# A minibinder for the strand and helix surface of a thioesterase

A phenylalanine marks this site, sitting on a lysine-rich strand beside a helix. The target is a thioesterase family protein from Saccharicrinis aurantiacus, and the binder is a helical protein of 78 residues. All structures and outcomes here are computed, plausible but untested by experiment.

Target sequence: MKNSLKQGMSLSFKKMITDNLIASNQNLGDNLYATTPSLLLLMEQTCNILLNKHLPKEHTTITAEINIKHTKPIYIEETVTTSVHLKYIDDEKLFFDFVLLDDENDVIAIGAHERIIVNKNNLIAEPKAPKV

Starting binder: MTEEEWDEILEEILAQPDRFDEELEDIENFAILVLMEAEEMGVDAFLNKDPEAARGFSSEEEFALYKAVREAIAARFQ

Folding the sequences together gives this model.
Amino acid sequence: MKNSLKQGMSLSFKKMITDNLIASNQNLGDNLYATTPSLLLLMEQTCNILLNKHLPKEHTTITAEINIKHTKPIYIEETVTTSVHLKYIDDEKLFFDFVLLDDENDVIAIGAHERIIVNKNNLIAEPKAPKV
Amino acid sequence: MTEEEWDEILEEILAQPDRFDEELEDIENFAILVLMEAEEMGVDAFLNKDPEAARGFSSEEEFALYKAVREAIAARFQ
């Protein structure tokens, strides 16, 4: 695979916590804090931006593992900075560290994330004869 | 969308540094995310969905940027 990815690459992505990212609007409770799925979305989006800059158009990635630890809640209208760090490349496997920070640079979540590089053509479903 | 169309849209958005009250890196990263959404859905489907749906996922500044990217896509495909 031809790509410009190198171990040690990183990206930071800043996003405000808004209505659709909080528990009360995801049927996950009545609180105005950001949910685990929303923080994982921000983390994966940050990885996607980094990878878009360095992978050829015919390649993409799929998620193999996410490990996350929440250390502080974050609430509606607060801003999160997500930082991802490409720690290790093992052939088609990409291993990221990540951290999410609030406006005061306090850690709100931290973890590890594994991606697998795949060719988009191998993910395109071909039409199949109907099964009886 | 071609790489040329993608690059032209990014350059157009980044040429407006005082419009969004954000650092250029933050503007670029958000614009890339919107462009990726448009590619994943297909440009026609992206342009046909109600843009107000993005308001619940966006600050006022982020939504202004979302609309600007959407308008730049529309100008090239409508």

The binder's second helix lies across the target's Phe13 and Ile49, while its fourth and fifth helices and the loop between them meet the stretch from Lys15 to Leu21. Each trial makes one or more swaps in the baseline, the best binder so far, and is compared with it.

## The binder's second helix

The Met36Leu variant is predicted to bind about as well as the baseline. Leucine rests against the target's Asn48 and Asn52 just as methionine does, so either medium-sized nonpolar side chain seems to serve. Met36 stays.

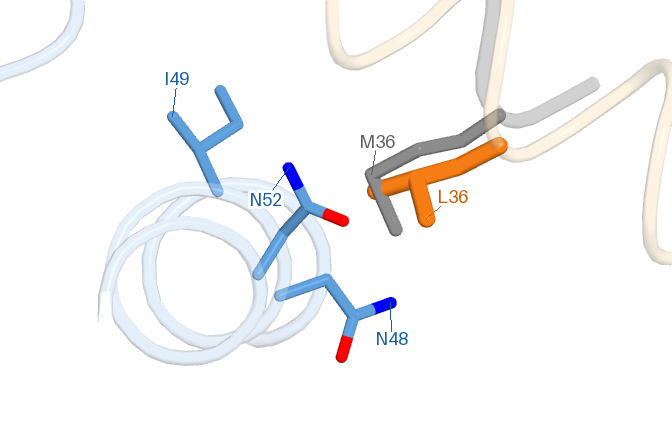
Met36Leu beside target Asn48, Ile49 and Asn52, with the old side chain gray, the new one orange and target residues blue. Dashes in these pictures mark polar contacts in a single prediction; only those that persist from model to model count as bonds in the text.

With Asn29Met, predicted affinity is compromised. Asparagine packs against the target's Leu11, Phe13 and Ile49 while hydrogen bonding to Lys53 and the backbone of Ser12. Methionine keeps the packing but cannot replace those bonds, which probably explains the loss. Farther away, the binder's Glu62 also loses some contact.

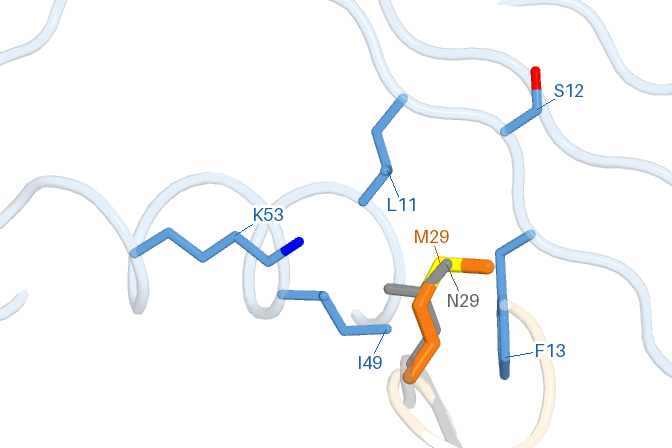
Asn29Met among target Leu11, Ser12, Phe13, Ile49 and Lys53.

After Leu33Ala, the computed affinity is lower. Leucine reaches the target's Phe13, Gln45 and Ile49, whereas alanine only grazes Ile49. A methyl group appears too small to cover this largely nonpolar patch.

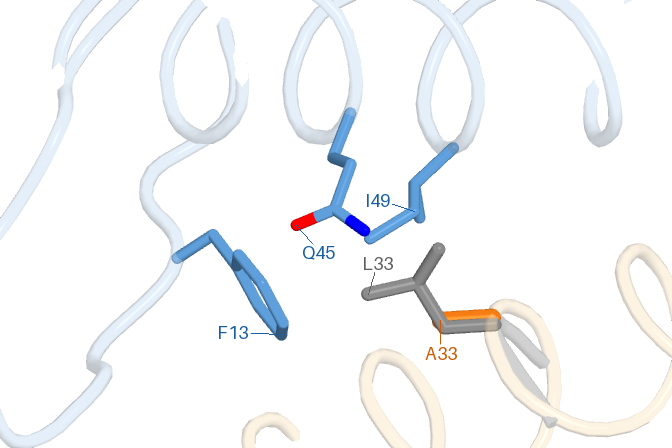
Leu33Ala facing target Phe13, Gln45 and Ile49.

The predicted outcome of Asn29Leu/Phe57Tyr is a loss of binding. Leucine resembles asparagine in shape but gives up its hydrogen bonds, along with the contact to target Ile49. Tyrosine preserves the phenylalanine's packing on target Asn20 and Leu21 and its backbone bond to Lys15. Position 29 is the likelier cause, though the swaps are not separated.

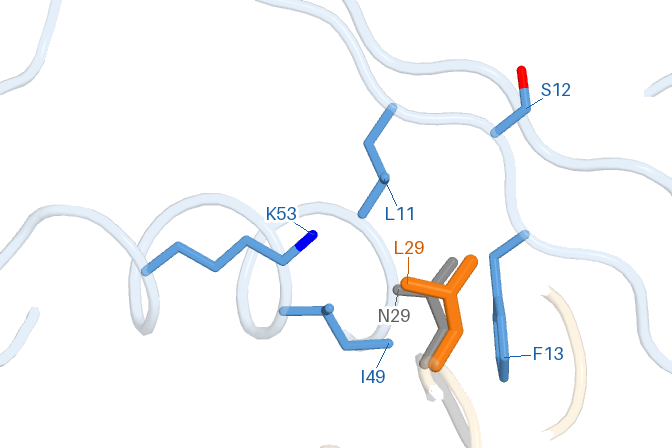
Asn29Leu with target Leu11, Ser12, Phe13, Ile49 and Lys53.

Introduced into this binder, Glu25Arg/Ala53Met is a large setback for modelled binding. Glu25 only brushes the target's Leu11 and Ser12, and neither new residue makes steady contact. Elsewhere, the binder's Asn29 loses its bond to Ser12, and its Ser59 and Glu62 lose packing. Added positive charge may be unwelcome near so many lysines, but local contacts do not explain a drop this large.

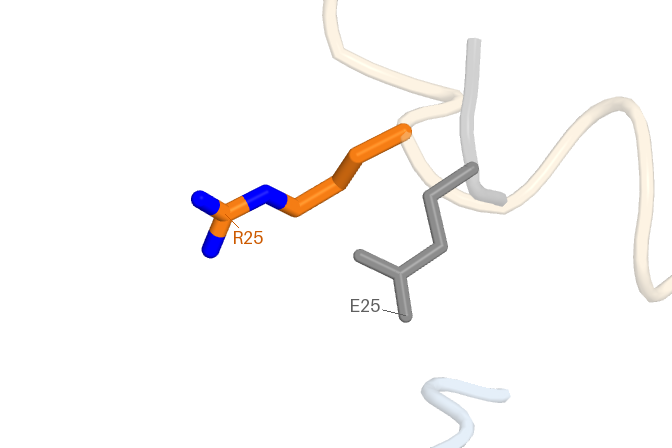
Glu25Arg, with the old binder laid onto the new pose and no target residue close enough to draw.

## Along the lysine-rich strand

For Asp26Lys/Glu62Asp, the prediction is much weaker binding, and the model cannot place the variant with confidence. In the baseline, Asp26 lies just within reach of target Lys14, while Glu62 packs on Lys15, forms a salt bridge with it and hydrogen bonds to the Met16 backbone. Lysine could repel Lys14, and the shorter aspartate could fall short of its partners.

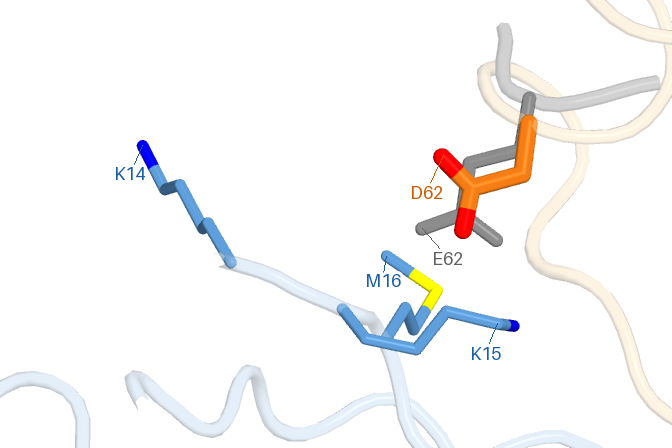
Glu62Asp near target Lys14, Lys15 and Met16, with the variant laid onto the earlier design's pose.

The Glu62Lys variant is expected to bind far more weakly than the baseline, again with no reliable pose. This single swap shows how much depends on position 62. It replaces the acidic partner of target Lys15 with a like charge, presumably turning attraction into repulsion.

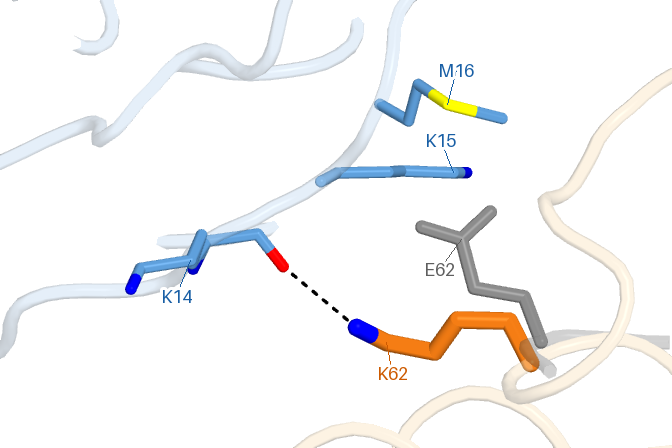
Glu62Lys beside target Lys14, Lys15 and Met16.

With Asn29Met/Ser58His/Ser59Tyr, predicted affinity is severely compromised, and the binder's position becomes uncertain. Asn29Met is already unfavorable alone. Replacing both loop serines with rings may add crowding, since Ser59 lies against target Met16 and Ser58 skims Lys15 and Thr18, but their separate effects are unknown.

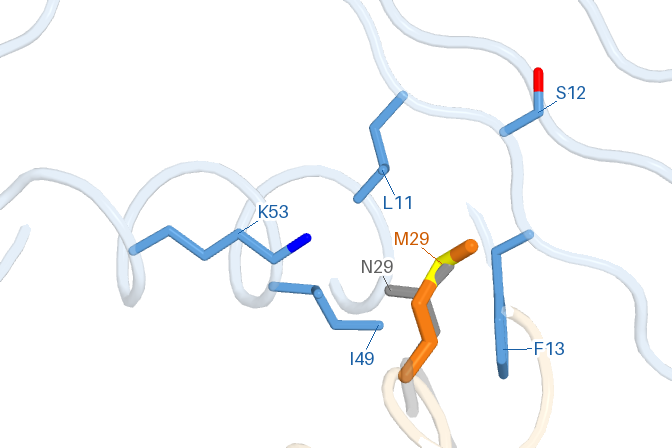
Asn29Met with target Leu11, Ser12, Phe13, Ile49 and Lys53.

After Ala53Arg/Phe57Tyr, the modelled affinity is lower. The binder's position 53 has no steady target contact before or after, and tyrosine again reproduces the contacts of phenylalanine. The contacts leave this loss unexplained, and either swap could be responsible.

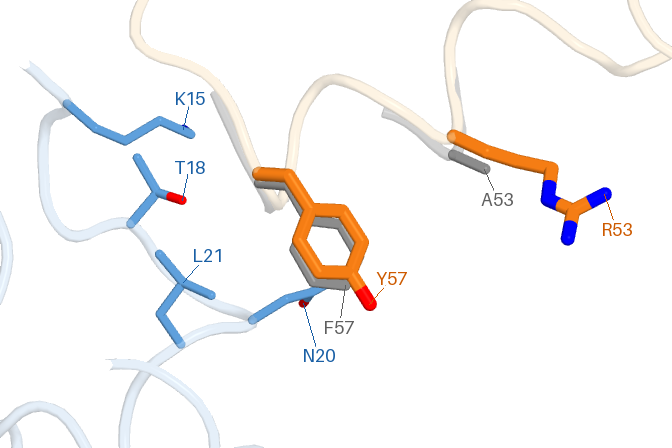
Phe57Tyr and Ala53Arg, shown with target Lys15, Thr18, Asn20 and Leu21.

The computed outcome of Asn29Tyr/Phe30Leu/Glu62Arg is a large loss of binding, with no trustworthy pose. The swaps remove the compact amide at 29, the ring that lies on target Phe13 and Lys15, and the acid that pairs with Lys15. Given the Glu62Lys result, the charge reversal may be enough on its own, so little can be concluded about Phe30.

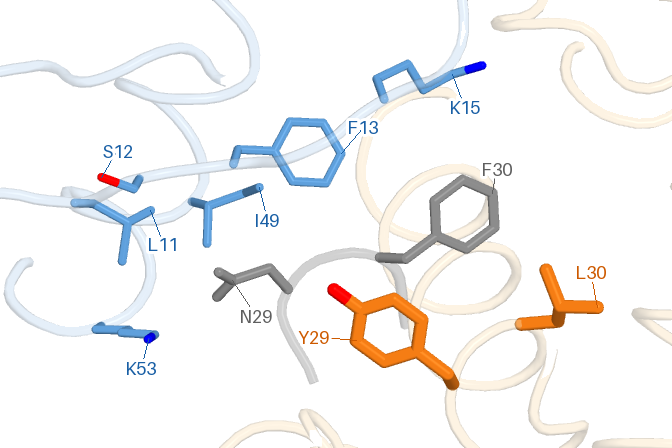
Asn29Tyr and Phe30Leu near target Leu11, Ser12, Phe13, Lys15, Ile49 and Lys53, with the variant laid onto the earlier design's pose.

## Around the target's Lys14

Introduced alone, Asp26Gln is a predicted improvement for binding. Where aspartate hardly meets target Lys14, glutamine packs against it and hydrogen bonds to the backbone of Ser12 and Lys14. Its extra length and its amide, which can both donate and accept hydrogen bonds, seem well suited to an exposed strand backbone. This variant becomes the baseline.

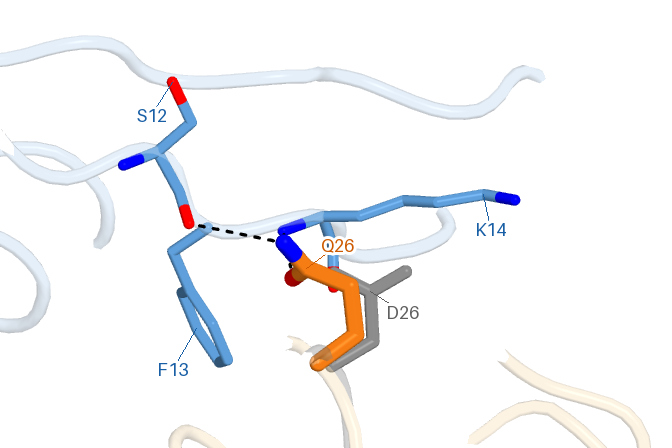
Asp26Gln alongside target Ser12, Phe13 and Lys14.

For Glu22Asp, predicted binding is essentially unchanged. Either acid forms a salt bridge with target Lys14, perhaps because a loop position and a flexible lysine can absorb the difference in length. The baseline keeps Glu22.

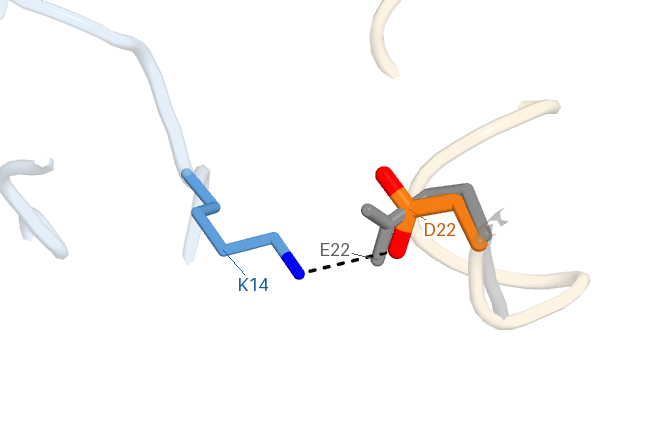
Glu22Asp next to target Lys14.

## The central patch and its flanks

The Met36Tyr variant is predicted to bind more weakly than the baseline. Tyrosine keeps contact with target Asn48 but leaves Asn52. The binder's Gln26 also loses its bond to Ser12, and its Glu39 loses a salt bridge to target Lys57. Since leucine is tolerated here, the bulky, rigid ring may be what disturbs the fit.

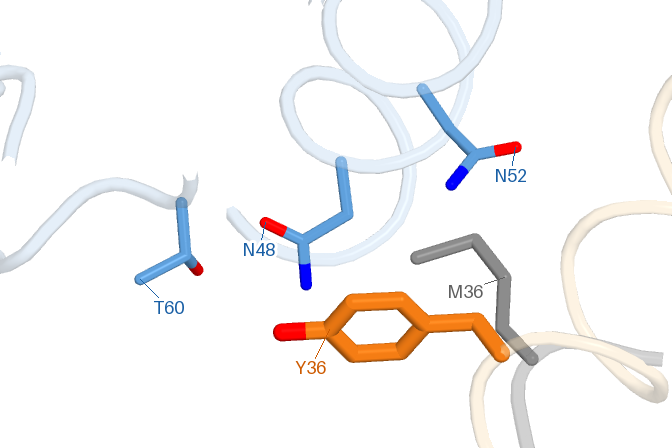
Met36Tyr with target Asn48, Asn52 and Thr60.

With Leu33Phe/Ser59Leu/Glu62Leu, computed affinity is badly compromised, and the model settles on no dependable pose. Larger side chains replace those facing target Phe13 and Met16, and leucine at 62 can form neither the salt bridge nor the hydrogen bond of glutamate. That last change is a likely cause, though it is not isolated here.

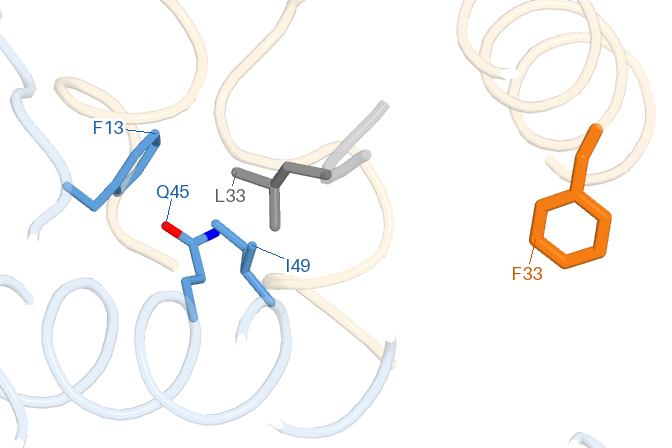
Leu33Phe facing target Phe13, Gln45 and Ile49, with the variant laid onto the earlier design's pose.

After Leu33Phe/Glu37Gln/Ser58Tyr, the predicted affinity is higher. Phenylalanine retains target Phe13 and Gln45 but trades Ile49 for Lys15. Tyrosine packs on Lys15, which serine only skims, and the binder's Phe30 also meets that lysine. Position 37 makes no steady contact in either form. Aromatic rings lying along the lysine's hydrocarbon chain may outweigh the loss of Gln26's bond to target Ser12 and Phe57's packing on target Asn20. No single swap can take the credit, and all three enter the baseline.

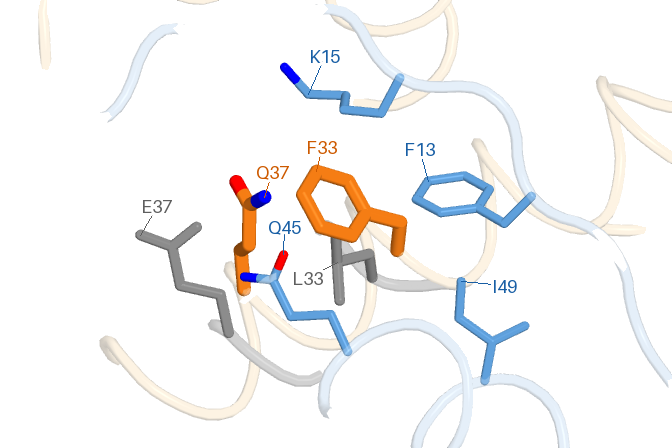
Leu33Phe and Glu37Gln, shown with target Phe13, Lys15, Gln45 and Ile49.

The modelled outcome of Trp6Phe/Phe33Leu is a gain in binding. The restored leucine leaves target Lys15 and regains Ile49. Phe6 only grazes target Asn52 and Lys57, whereas tryptophan packs on Asn52. Meanwhile, the binder's Gln26 gains contact with Phe13 and its Gly56 makes backbone bonds to Thr18 and Asn20, although Phe30 slips off Lys15. The pair may let the binder seat better as a whole, and both swaps are carried forward.

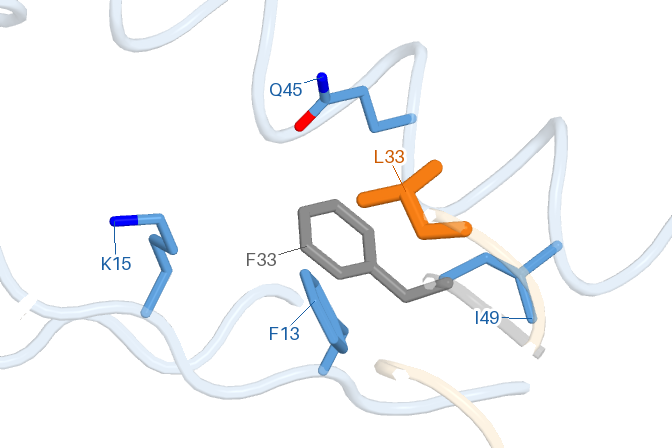
Phe33Leu with target Phe13, Lys15, Gln45 and Ile49.

Introduced into this baseline, Glu39Asp/Glu62Asp is a large setback for predicted binding. Asp39 keeps the salt bridge to target Lys57, but Asp62 loses all steady contact with Lys15 and Met16. The binder's Phe57 also loses its backbone bond to Lys15. The contacts point to position 62, where negative charge seems insufficient without glutamate's reach.

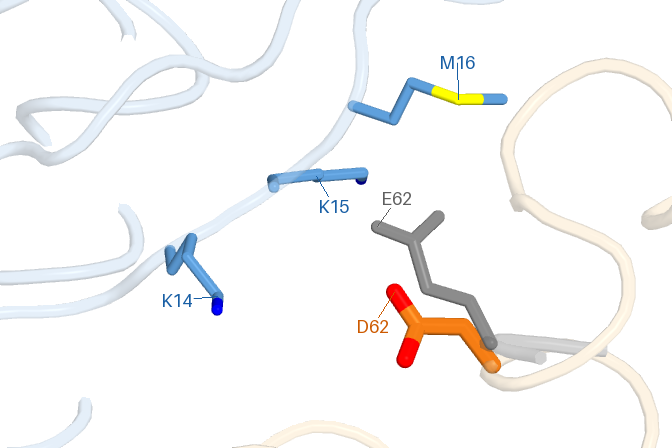
Glu62Asp near target Lys14, Lys15 and Met16.

## The whole interface

The best design carries Trp6Phe/Asp26Gln/Glu37Gln/Ser58Tyr, with leucine back at 33. It is predicted to bind far better than the starting design, and its interface is modelled with confidence.

Final binder: MTEEEFDEILEEILAQPDRFDEELEQIENFAILVLMQAEEMGVDAFLNKDPEAARGFYSEEEFALYKAVREAIAARFQ

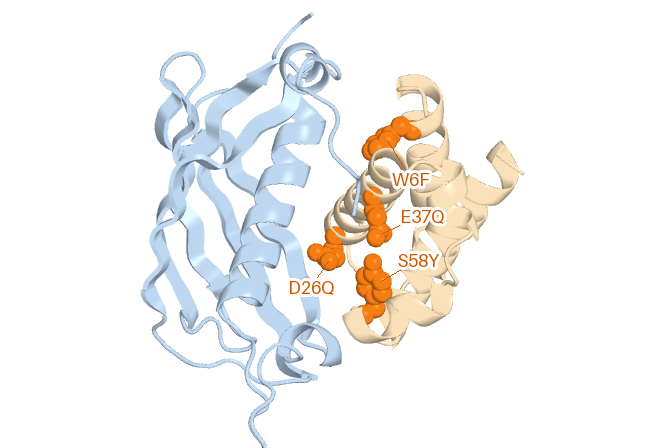
The final complex, with the target pale blue, the binder pale orange and side chains that differ from the start shown as orange spheres.

At the center, the predictions favor nonpolar cover for the target's Phe13 and Ile49, supplied by the binder's Phe30, Ile32 and Leu33. Position 33 needs more bulk than alanine, with leucine in the best design and phenylalanine workable in one combination. Position 36 suits methionine or leucine, but not tyrosine, against target Asn48 and Asn52.

Along the strand, they favor side chains that hydrogen bond to the target's backbone: asparagine at 29 for Ser12, glutamine at 26 for Lys14 and glutamate at 62 for Met16. Glu62 also pairs with target Lys15, and every variant that replaces it fares far worse. The binder's Gly56 and Phe57 add backbone bonds, and Tyr58 lies on Lys15, though its own contribution is not isolated. Acids at 22, 28 and 39 meet the target's Lys14, Lys53 and Lys57, with either length accepted at 22.

The predictions argue against placing positive charge opposite these lysines, shortening Glu62, or trading the amide of Asn29 for nonpolar bulk.